The target was a DUF952 domain-containing protein from Actinomycetota.

Target sequence: MIFHIADRDRWLRSCVEGSYTASTTGVELADEGFIHLSTPQQVPGVVERFYRGMTNLVLLHVDETRLTAPLVYEQLAGAPEPFPHLYGPLNIDAVVHIDDPFPPPTLSVRTG

Starting minibinder sequence: SEEDKRKAKEYLIKMYGYVKKGDFKKAFKYFNKAAKLMDDRVKAYKIFRKIRKASKKEYEKLYNELMELVDGQ

A model of the two together, with the target as the first chain:
Amino acid sequence: MIFHIADRDRWLRSCVEGSYTASTTGVELADEGFIHLSTPQQVPGVVERFYRGMTNLVLLHVDETRLTAPLVYEQLAGAPEPFPHLYGPLNIDAVVHIDDPFPPPTLSVRTG
Amino acid sequence: SEEDKRKAKEYLIKMYGYVKKGDFKKAFKYFNKAAKLMDDRVKAYKIFRKIRKASKKEYEKLYNELMELVDGQ
Repeated sequence: MIFHIADRDRWLRSCVEGSYTASTTGVELADEGFIHLSTPQQVPGVVERFYRGMTNLVLLHVDETRLTAPLVYEQLAGAPEPFPHLYGPLNIDAVVHIDDPFPPPTLSVRTG
Repeated sequence: SEEDKRKAKEYLIKMYGYVKKGDFKKAFKYFNKAAKLMDDRVKAYKIFRKIRKASKKEYEKLYNELMELVDGQ
């Protein structure tokens, strides 16, 4: 299982359109050349480095055996380790679960 | 297959028309249709990324690289 942090509204529009083509926040597949994905262990670091303080996010759970585009693990300049890069659109049916909201709210807020 | 090569080239021709117009959203649409018919989609996407960063003088060379990639499959 690999993961993608997505804008909720973009994910919903992509489900209607039948294809997901966003990469990182504000960056498109067409511009980057691939969609950034994360292993489970990589997700916390990605949140802290690139999504800190952002709202309206969902976490897509991606089954890599269902991907229709090539997935390549590569370490680009400036990255601390190899990351999964998807060289094509993310097919909707490869997303098997969604955490919404992401990150999840803290439960201690509700004791009021 | 030879049919896939011909279809991929047709899509790349459409893609290049939009590249010359500066319409990269439509260029990507046709590029992606071509890429689905190509054996080395990773290399195809890397060449398209180069087109996105290139000046007009480089477009034809990079377009020819995509066509050669199709011919070699």

All structures and statements about binding below came from computation, not from experimental measurement.

## Variant 1: N32I and R41N

The binder substitutions N32I and R41N were together expected to reduce affinity. In the starting design, Asn32 on helix 2 lay against target Pro89, while Arg41 on helix 3 rested on target Pro70 and hydrogen-bonded to the backbone of Thr68. The variant could not be placed reliably on the target. Asparagine may have been too short to replace arginine, although the branched isoleucine could equally have been responsible. The starting design remained the parent sequence.

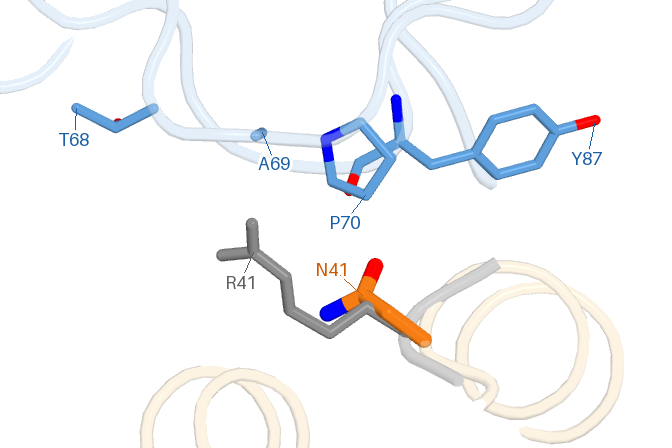
R41N near target Thr68, Ala69, Pro70 and Tyr87, with the old side chain in gray, the new one in orange and target residues in blue. Only one of the repeated predictions is pictured each time, with dashes for its possible hydrogen bonds; the discussion ignores those that don't recur across predictions.

## Variant 2: F28R, V42D and Y45F

Combining F28R, V42D and Y45F gave a far poorer predicted binder, which was discarded. Binder Phe28 had covered target Leu29 and Ala30, Val42 had sat against Pro70, Val72 and Tyr87, and Tyr45 had touched Leu29, Gly33, Tyr87 and Gly88. No dependable binding mode emerged. Placing charges on largely nonpolar surfaces was probably more costly than removing the tyrosine hydroxyl.

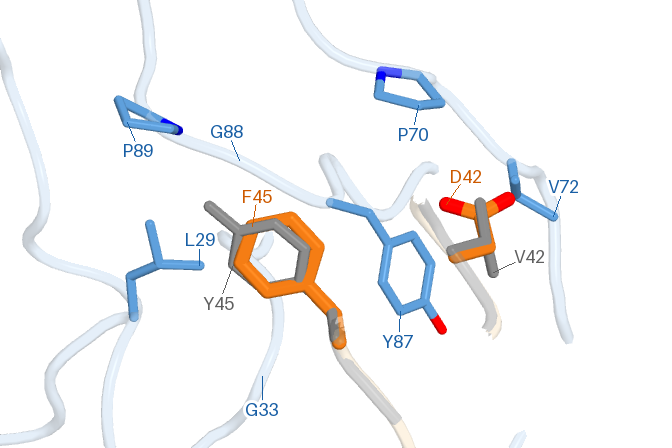
Y45F and V42D, laid onto the earlier design's pose, near target Leu29, Gly33, Pro70, Val72 and Tyr87.

## Variant 3: N32D and F48Y

With N32D and F48Y, the binder was predicted to bind more tightly, and this variant became the parent sequence. Asp32 met target Pro89 as asparagine had, and Tyr48 on helix 3, like phenylalanine, only grazed target Ala30. Both substitutions roughly preserved shape while adding a charge or a hydroxyl, but the contacts did not explain the gain.

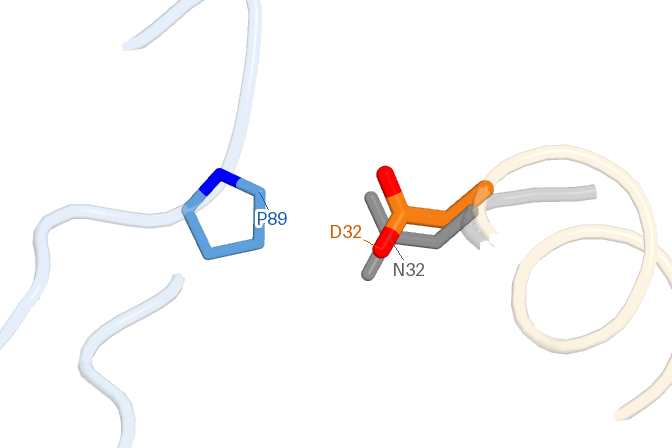
N32D beside target Pro89.

## Variant 4: K20R and Y63F

The pair K20R and Y63F came out behind in the prediction and was not kept. Neither binder position, on helices 1 and 4 respectively, made lasting contact with the target before or after, so any effect was presumably indirect.

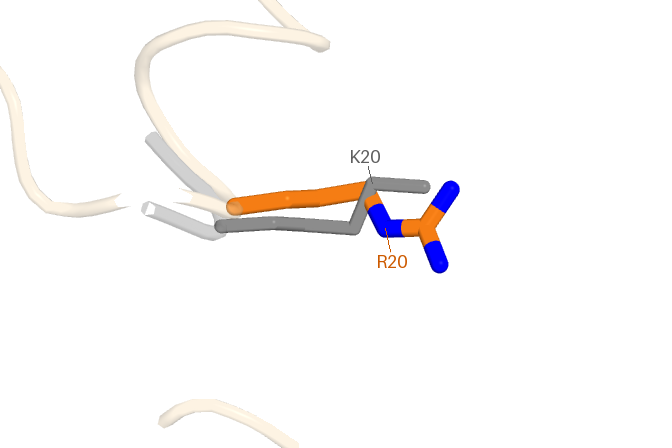
K20R, with no target residue close enough to be drawn.

## Variant 5: F28Y, D32E and K46N

F28Y, D32E and K46N were predicted to be strongly deleterious in combination, leaving the parent sequence in place. Binder Lys46 had formed a salt bridge with target Glu74 and leaned on Tyr87, and a short, neutral asparagine could not supply that ion pair. The other substitutions added a hydroxyl near target Leu29 and Ala30 and lengthened the acid beside Pro89. With the variant's position uncertain, these effects could not be separated.

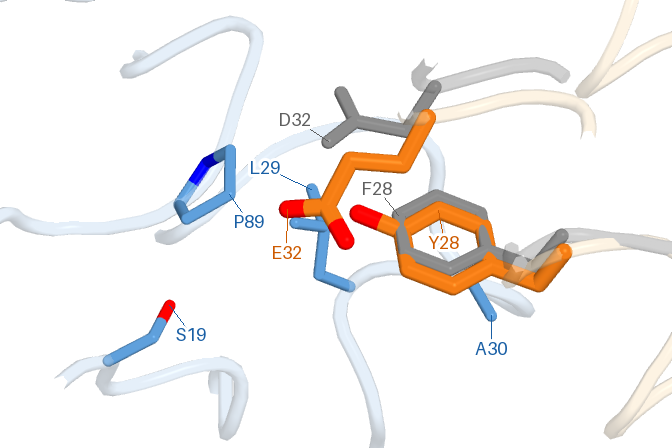
F28Y and D32E near target Ser19, Leu29, Ala30 and Pro89.

## Variant 6: R6E, Y16W and Y63F

Together, R6E, Y16W and Y63F were expected to enhance affinity, and all three were carried forward. None of these positions, on helices 1 and 4, steadily touched the target, yet the interface changed. Binder Tyr48 now lay against target Ala30 and hydrogen-bonded to its backbone, and binder Arg49 gained contact with target Phe34. The substitutions may have subtly altered how the helical bundle presented helix 3. Because Y63F also appeared in variant 4, its own contribution was unclear.

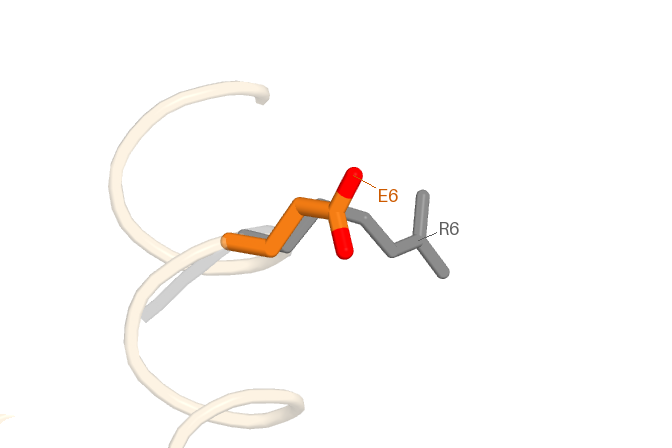
R6E, with no target residue near enough to be shown.

## Variant 7: R49E and R52T

The variant carrying R49E and R52T was predicted to bind much more weakly and was rejected. In the parent sequence, Arg49 formed a salt bridge with target Glu32, hydrogen-bonded to its backbone and lay over Gly33 and Phe34. Binder Arg52 paired with target Asp31 and hydrogen-bonded to the Ala30 backbone.

The new Glu49 merely touched target Glu32, bringing like charges together, and Thr52 scarcely reached Ala30 and Asp31. Binder Tyr48 also lost its hold on Ala30, although Tyr45 picked up contact with target Leu29. This acidic stretch of target helix appeared to favor long, positively charged partners.

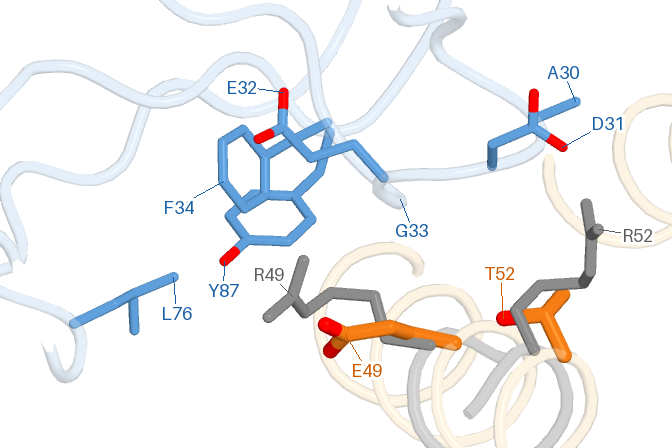
R49E and R52T near target Ala30, Asp31, Glu32, Gly33 and Phe34.

## Variant 8: R41D, Y48F and R49Q

R41D, Y48F and R49Q left the binder far behind in the prediction, and none was retained. Binder Arg41, which by now rested on target Ala69 and Pro70, became a short acid. Phe48 lacked the hydroxyl to bond with the Ala30 backbone, and Gln49 lacked the charge to pair with target Glu32. These were plausible costs, but the model offered no trustworthy arrangement in which to examine them.

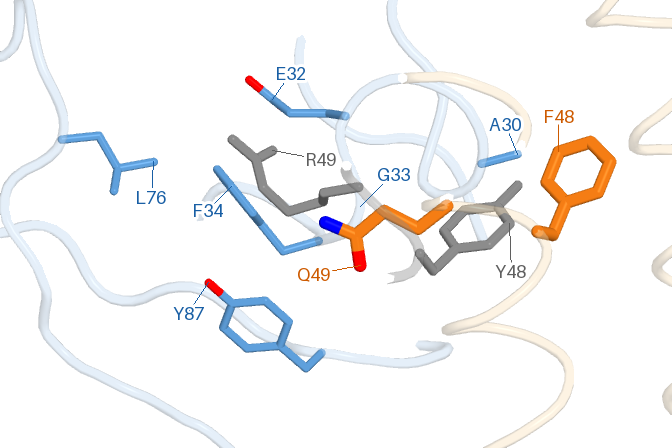
R49Q and Y48F near target Ala30, Glu32, Gly33 and Phe34.

## Variant 9: Y45H and Y48R

Introducing Y45H and Y48R was expected to reduce affinity sharply, so the parent sequence stood. Binder Tyr45 had lain across target Gly33, Tyr87 and Gly88, with Tyr48 against Ala30, and the variant had no well-defined placement. Glycine exposes backbone on which a broad, flat ring can rest. The smaller, more polar histidine may have covered it poorly, while a flexible arginine may have fitted Ala30 less well than a ring.

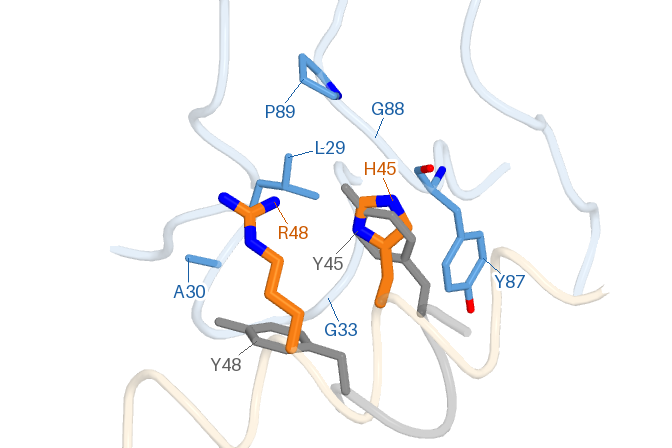
Y45H and Y48R near target Leu29, Ala30, Gly33, Tyr87 and Gly88.

## Variant 10: V42I and R49N

V42I with R49N produced a much poorer predicted binder and was set aside. Ile42 kept the contacts of valine with target Pro70, Val72 and Tyr87. Asn49 touched target Gly33 and hydrogen-bonded to its backbone, but no longer engaged Glu32 or Phe34. Binder Tyr45 also lost Gly33, and Tyr48 lost both its packing and its hydrogen bond with Ala30. The contacts pointed to the shorter, uncharged residue at 49, although a cost from the bulkier isoleucine could not be excluded.

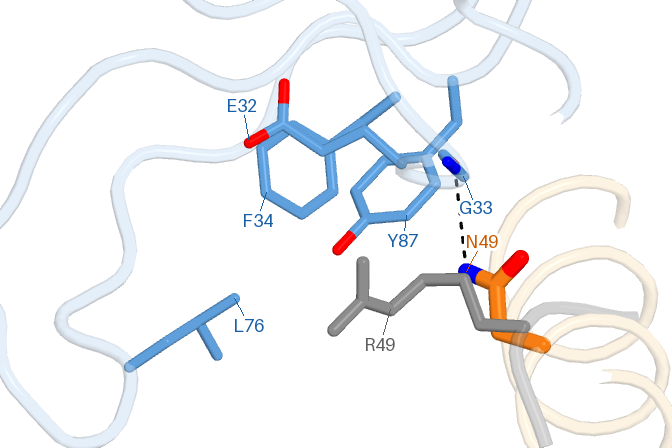
R49N near target Glu32, Gly33, Phe34, Leu76 and Tyr87.

## Variant 11: Y48F and R49K

Y48F and R49K were predicted to be roughly neutral as a pair, and the parent sequence was kept. Phe48 stayed against target Ala30 without the hydrogen bond. Lys49 retained the backbone hydrogen bond to target Glu32 and touched Glu32 and Gly33, but lost the salt bridge and the Phe34 contact. Elsewhere, binder Tyr45 gained target Leu29, Val42 lost Val72, and Arg52 lost its bond to Ala30.

The hydroxyl at 48 thus seemed dispensable here. Compared with glutamate, glutamine and asparagine, lysine suggested that length and positive charge mattered more at 49 than any particular salt bridge.

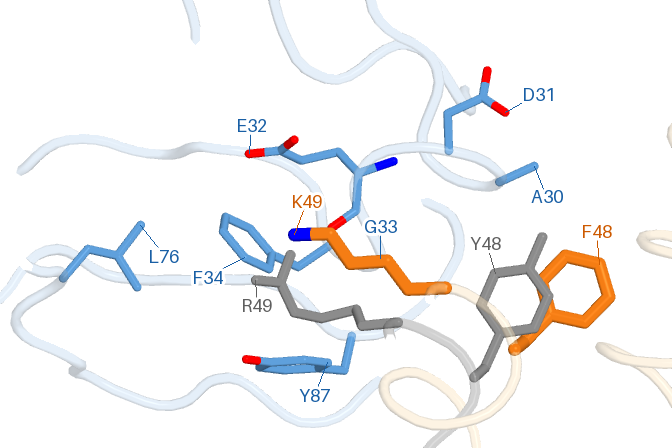
R49K and Y48F near target Ala30, Asp31, Glu32, Gly33 and Phe34.

## Variant 12: Y45G, K46H and R52A

The combination of Y45G, K46H and R52A was predicted to be highly deleterious and was dropped. It removed the ring covering target Gly33, Tyr87 and Gly88, along with the basic groups that had paired with Glu74 and Asp31. Glycine also tends to destabilize helices. Any of these changes could have contributed to the absence of a credible modelled complex.

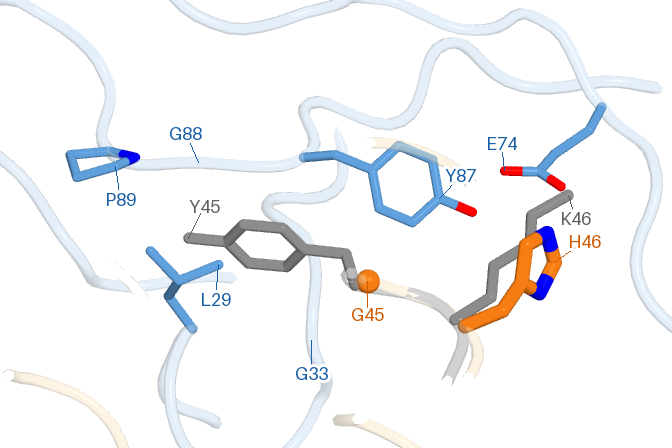
Y45G and K46H, laid onto the earlier design's pose, near target Gly33, Glu74, Tyr87 and Gly88.

## Variant 13: F28Y, R49Y and R52K

With F28Y, R49Y and R52K, the binder was predicted to bind far more weakly, and the parent sequence was unchanged. The variant's orientation was unresolved. Tyr49 offered no positive charge to target Glu32, consistent with earlier results at that position. Lys52 kept a charge for Asp31 but had less hydrogen-bonding capacity than arginine, and Tyr28 again added polarity near target Leu29 and Ala30.

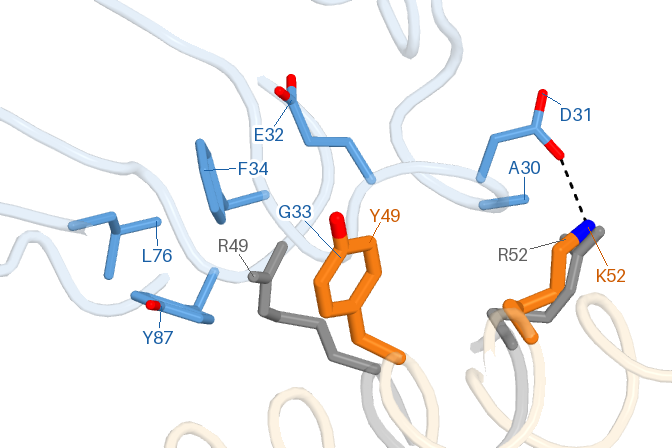
R49Y and R52K near target Ala30, Asp31, Glu32, Gly33 and Phe34.

## Variant 14: Y45W, K46L and Y48F

Y45W, K46L and Y48F came out well behind in the prediction and were not adopted. No reliable complex was obtained. Since Y48F had been tolerated in variant 11, the other two were likelier causes. Tryptophan may have been too large for the site at target Gly33, Tyr87 and Gly88, and leucine could not form the salt bridge with Glu74.

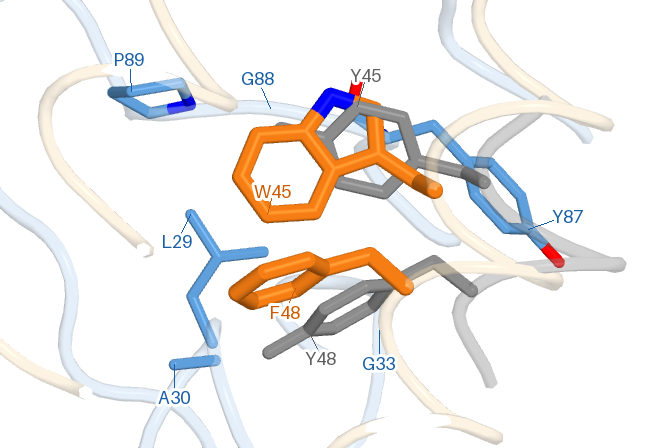
Y45W and Y48F near target Leu29, Ala30, Gly33, Tyr87 and Gly88.

## Variant 15: F28E and R41H

A large drop in affinity was expected from F28E and R41H, which were discarded. The model could not settle on a binding mode. Glutamate replaced the ring on target Leu29 and Ala30 with a negative charge, close to an already acidic segment. Histidine, meanwhile, may have lacked the reach of arginine across target Ala69 and Pro70.

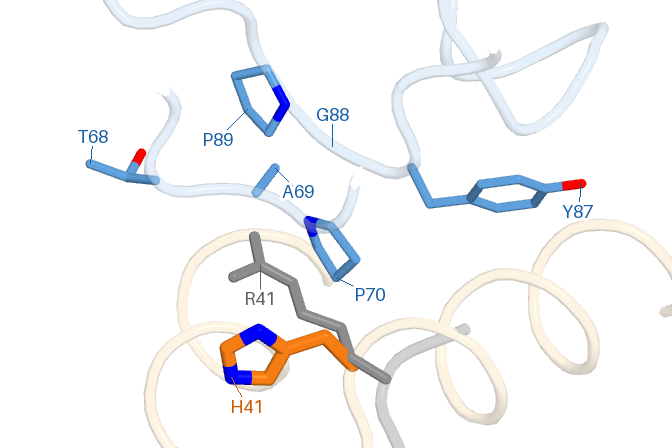
R41H near target Thr68, Ala69, Pro70 and Tyr87.

## Variant 16: D32A and Y45L

The D32A and Y45L variant was a far poorer predicted binder and did not replace the parent sequence. Its placement was also uncertain. Alanine offered less surface than aspartate to target Pro89. Leucine was hydrophobic but lacked the flat face that tyrosine had presented to Gly33, Tyr87 and Gly88, so shape may have mattered at binder position 45.

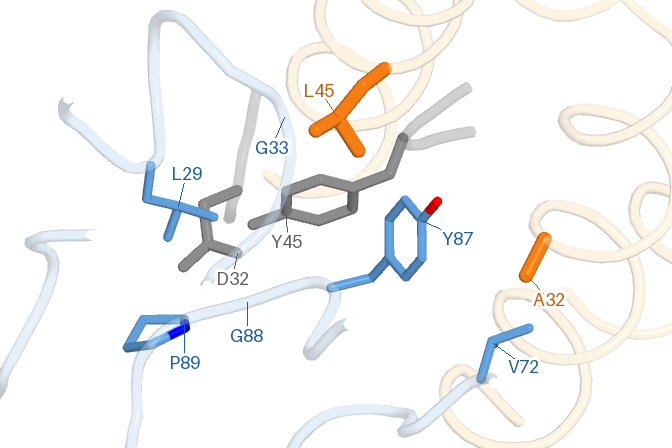
Y45L and D32A near target Leu29, Gly33, Tyr87, Gly88 and Pro89.

## Variant 17: D32E, V42E and Y45K

D32E, V42E and Y45K were together predicted to be severely deleterious and were rejected. Besides lengthening the acid near target Pro89, they put charges where valine and tyrosine had met Pro70, Val72, Tyr87 and the neighboring glycines. No convincing complex resulted. As in variant 2, the cost of stripping water from charged groups at a largely nonpolar patch was a likely explanation.

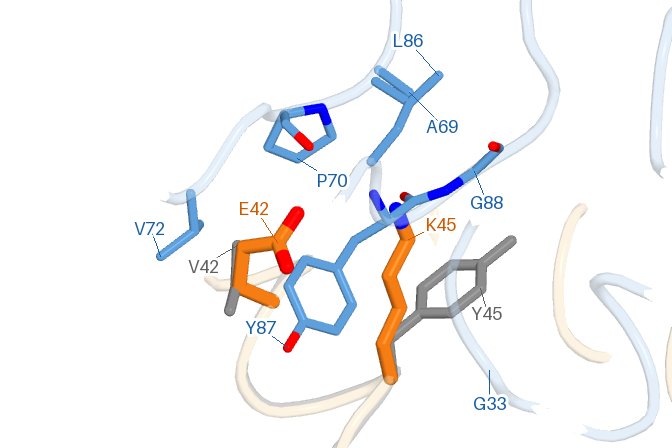
Y45K and V42E, laid onto the earlier design's pose, near target Gly33, Pro70, Val72, Tyr87 and Gly88.

## Variant 18: M15F and N64K

M15F and N64K came out ahead in the prediction, and both were kept. Neither position, on helices 1 and 4 respectively, had sustained contact with the target in either form. Phenylalanine might have improved packing within the binder, and lysine generally favors helices more than asparagine does, but the contacts gave no explanation.

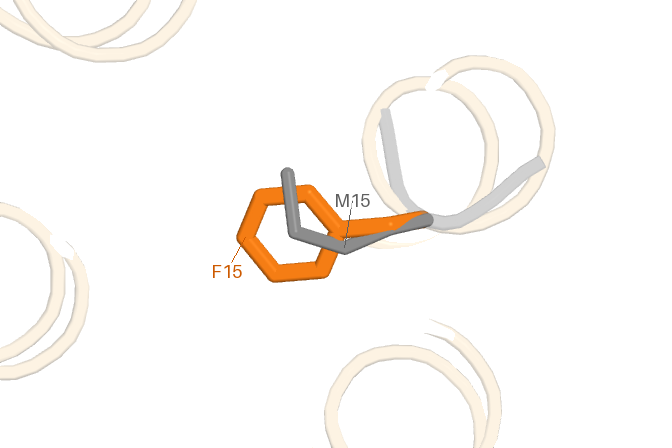
M15F, with no target residue within drawing range.

## The resulting design and the target's preferences

Variant 18 was the best design overall and a far better predicted binder than the starting sequence, with a confidently modelled interface. It carried R6E, M15F, Y16W, N32D, F48Y, Y63F and N64K.

Final sequence: SEEDKEKAKEYLIKFWGYVKKGDFKKAFKYFDKAAKLMDDRVKAYKIYRKIRKASKKEYEKLFKELMELVDGQ

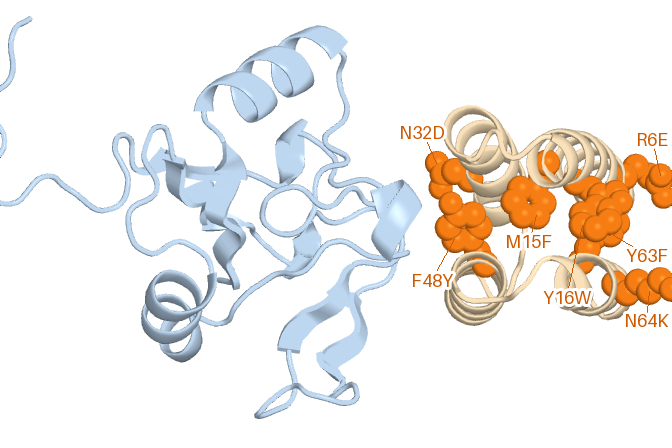
The final complex, with the target in pale blue, the binder in pale orange and side chains that differ from the start as orange spheres.

Every variant changed several residues at once, so preferences at single positions remained inferences. The predictions favored an interface carried by binder helix 3 and supported by helix 2. Its nonpolar part called for Phe28 on target Leu29 and Ala30, a compact hydrophobic residue such as Val42 on Pro70, Val72 and Tyr87, and Tyr45 across Gly33, Tyr87 and Gly88. Position 48 suited an aromatic ring against Ala30, with the hydroxyl apparently optional, and position 32 suited aspartate beside Pro89.

Around these residues, the predictions favored long, basic side chains on the binder: Lys46 for target Glu74, Arg49 or possibly lysine for Glu32, Arg52 for Asp31, and Arg41 along Ala69 and Pro70. They disfavored variants that put charge at 28 or 42, replaced Tyr45, or shortened, neutralized or reversed the basic residues. The predicted gains came with these side chains left intact, through shape-preserving substitutions at 32 and 48 and changes away from the interface.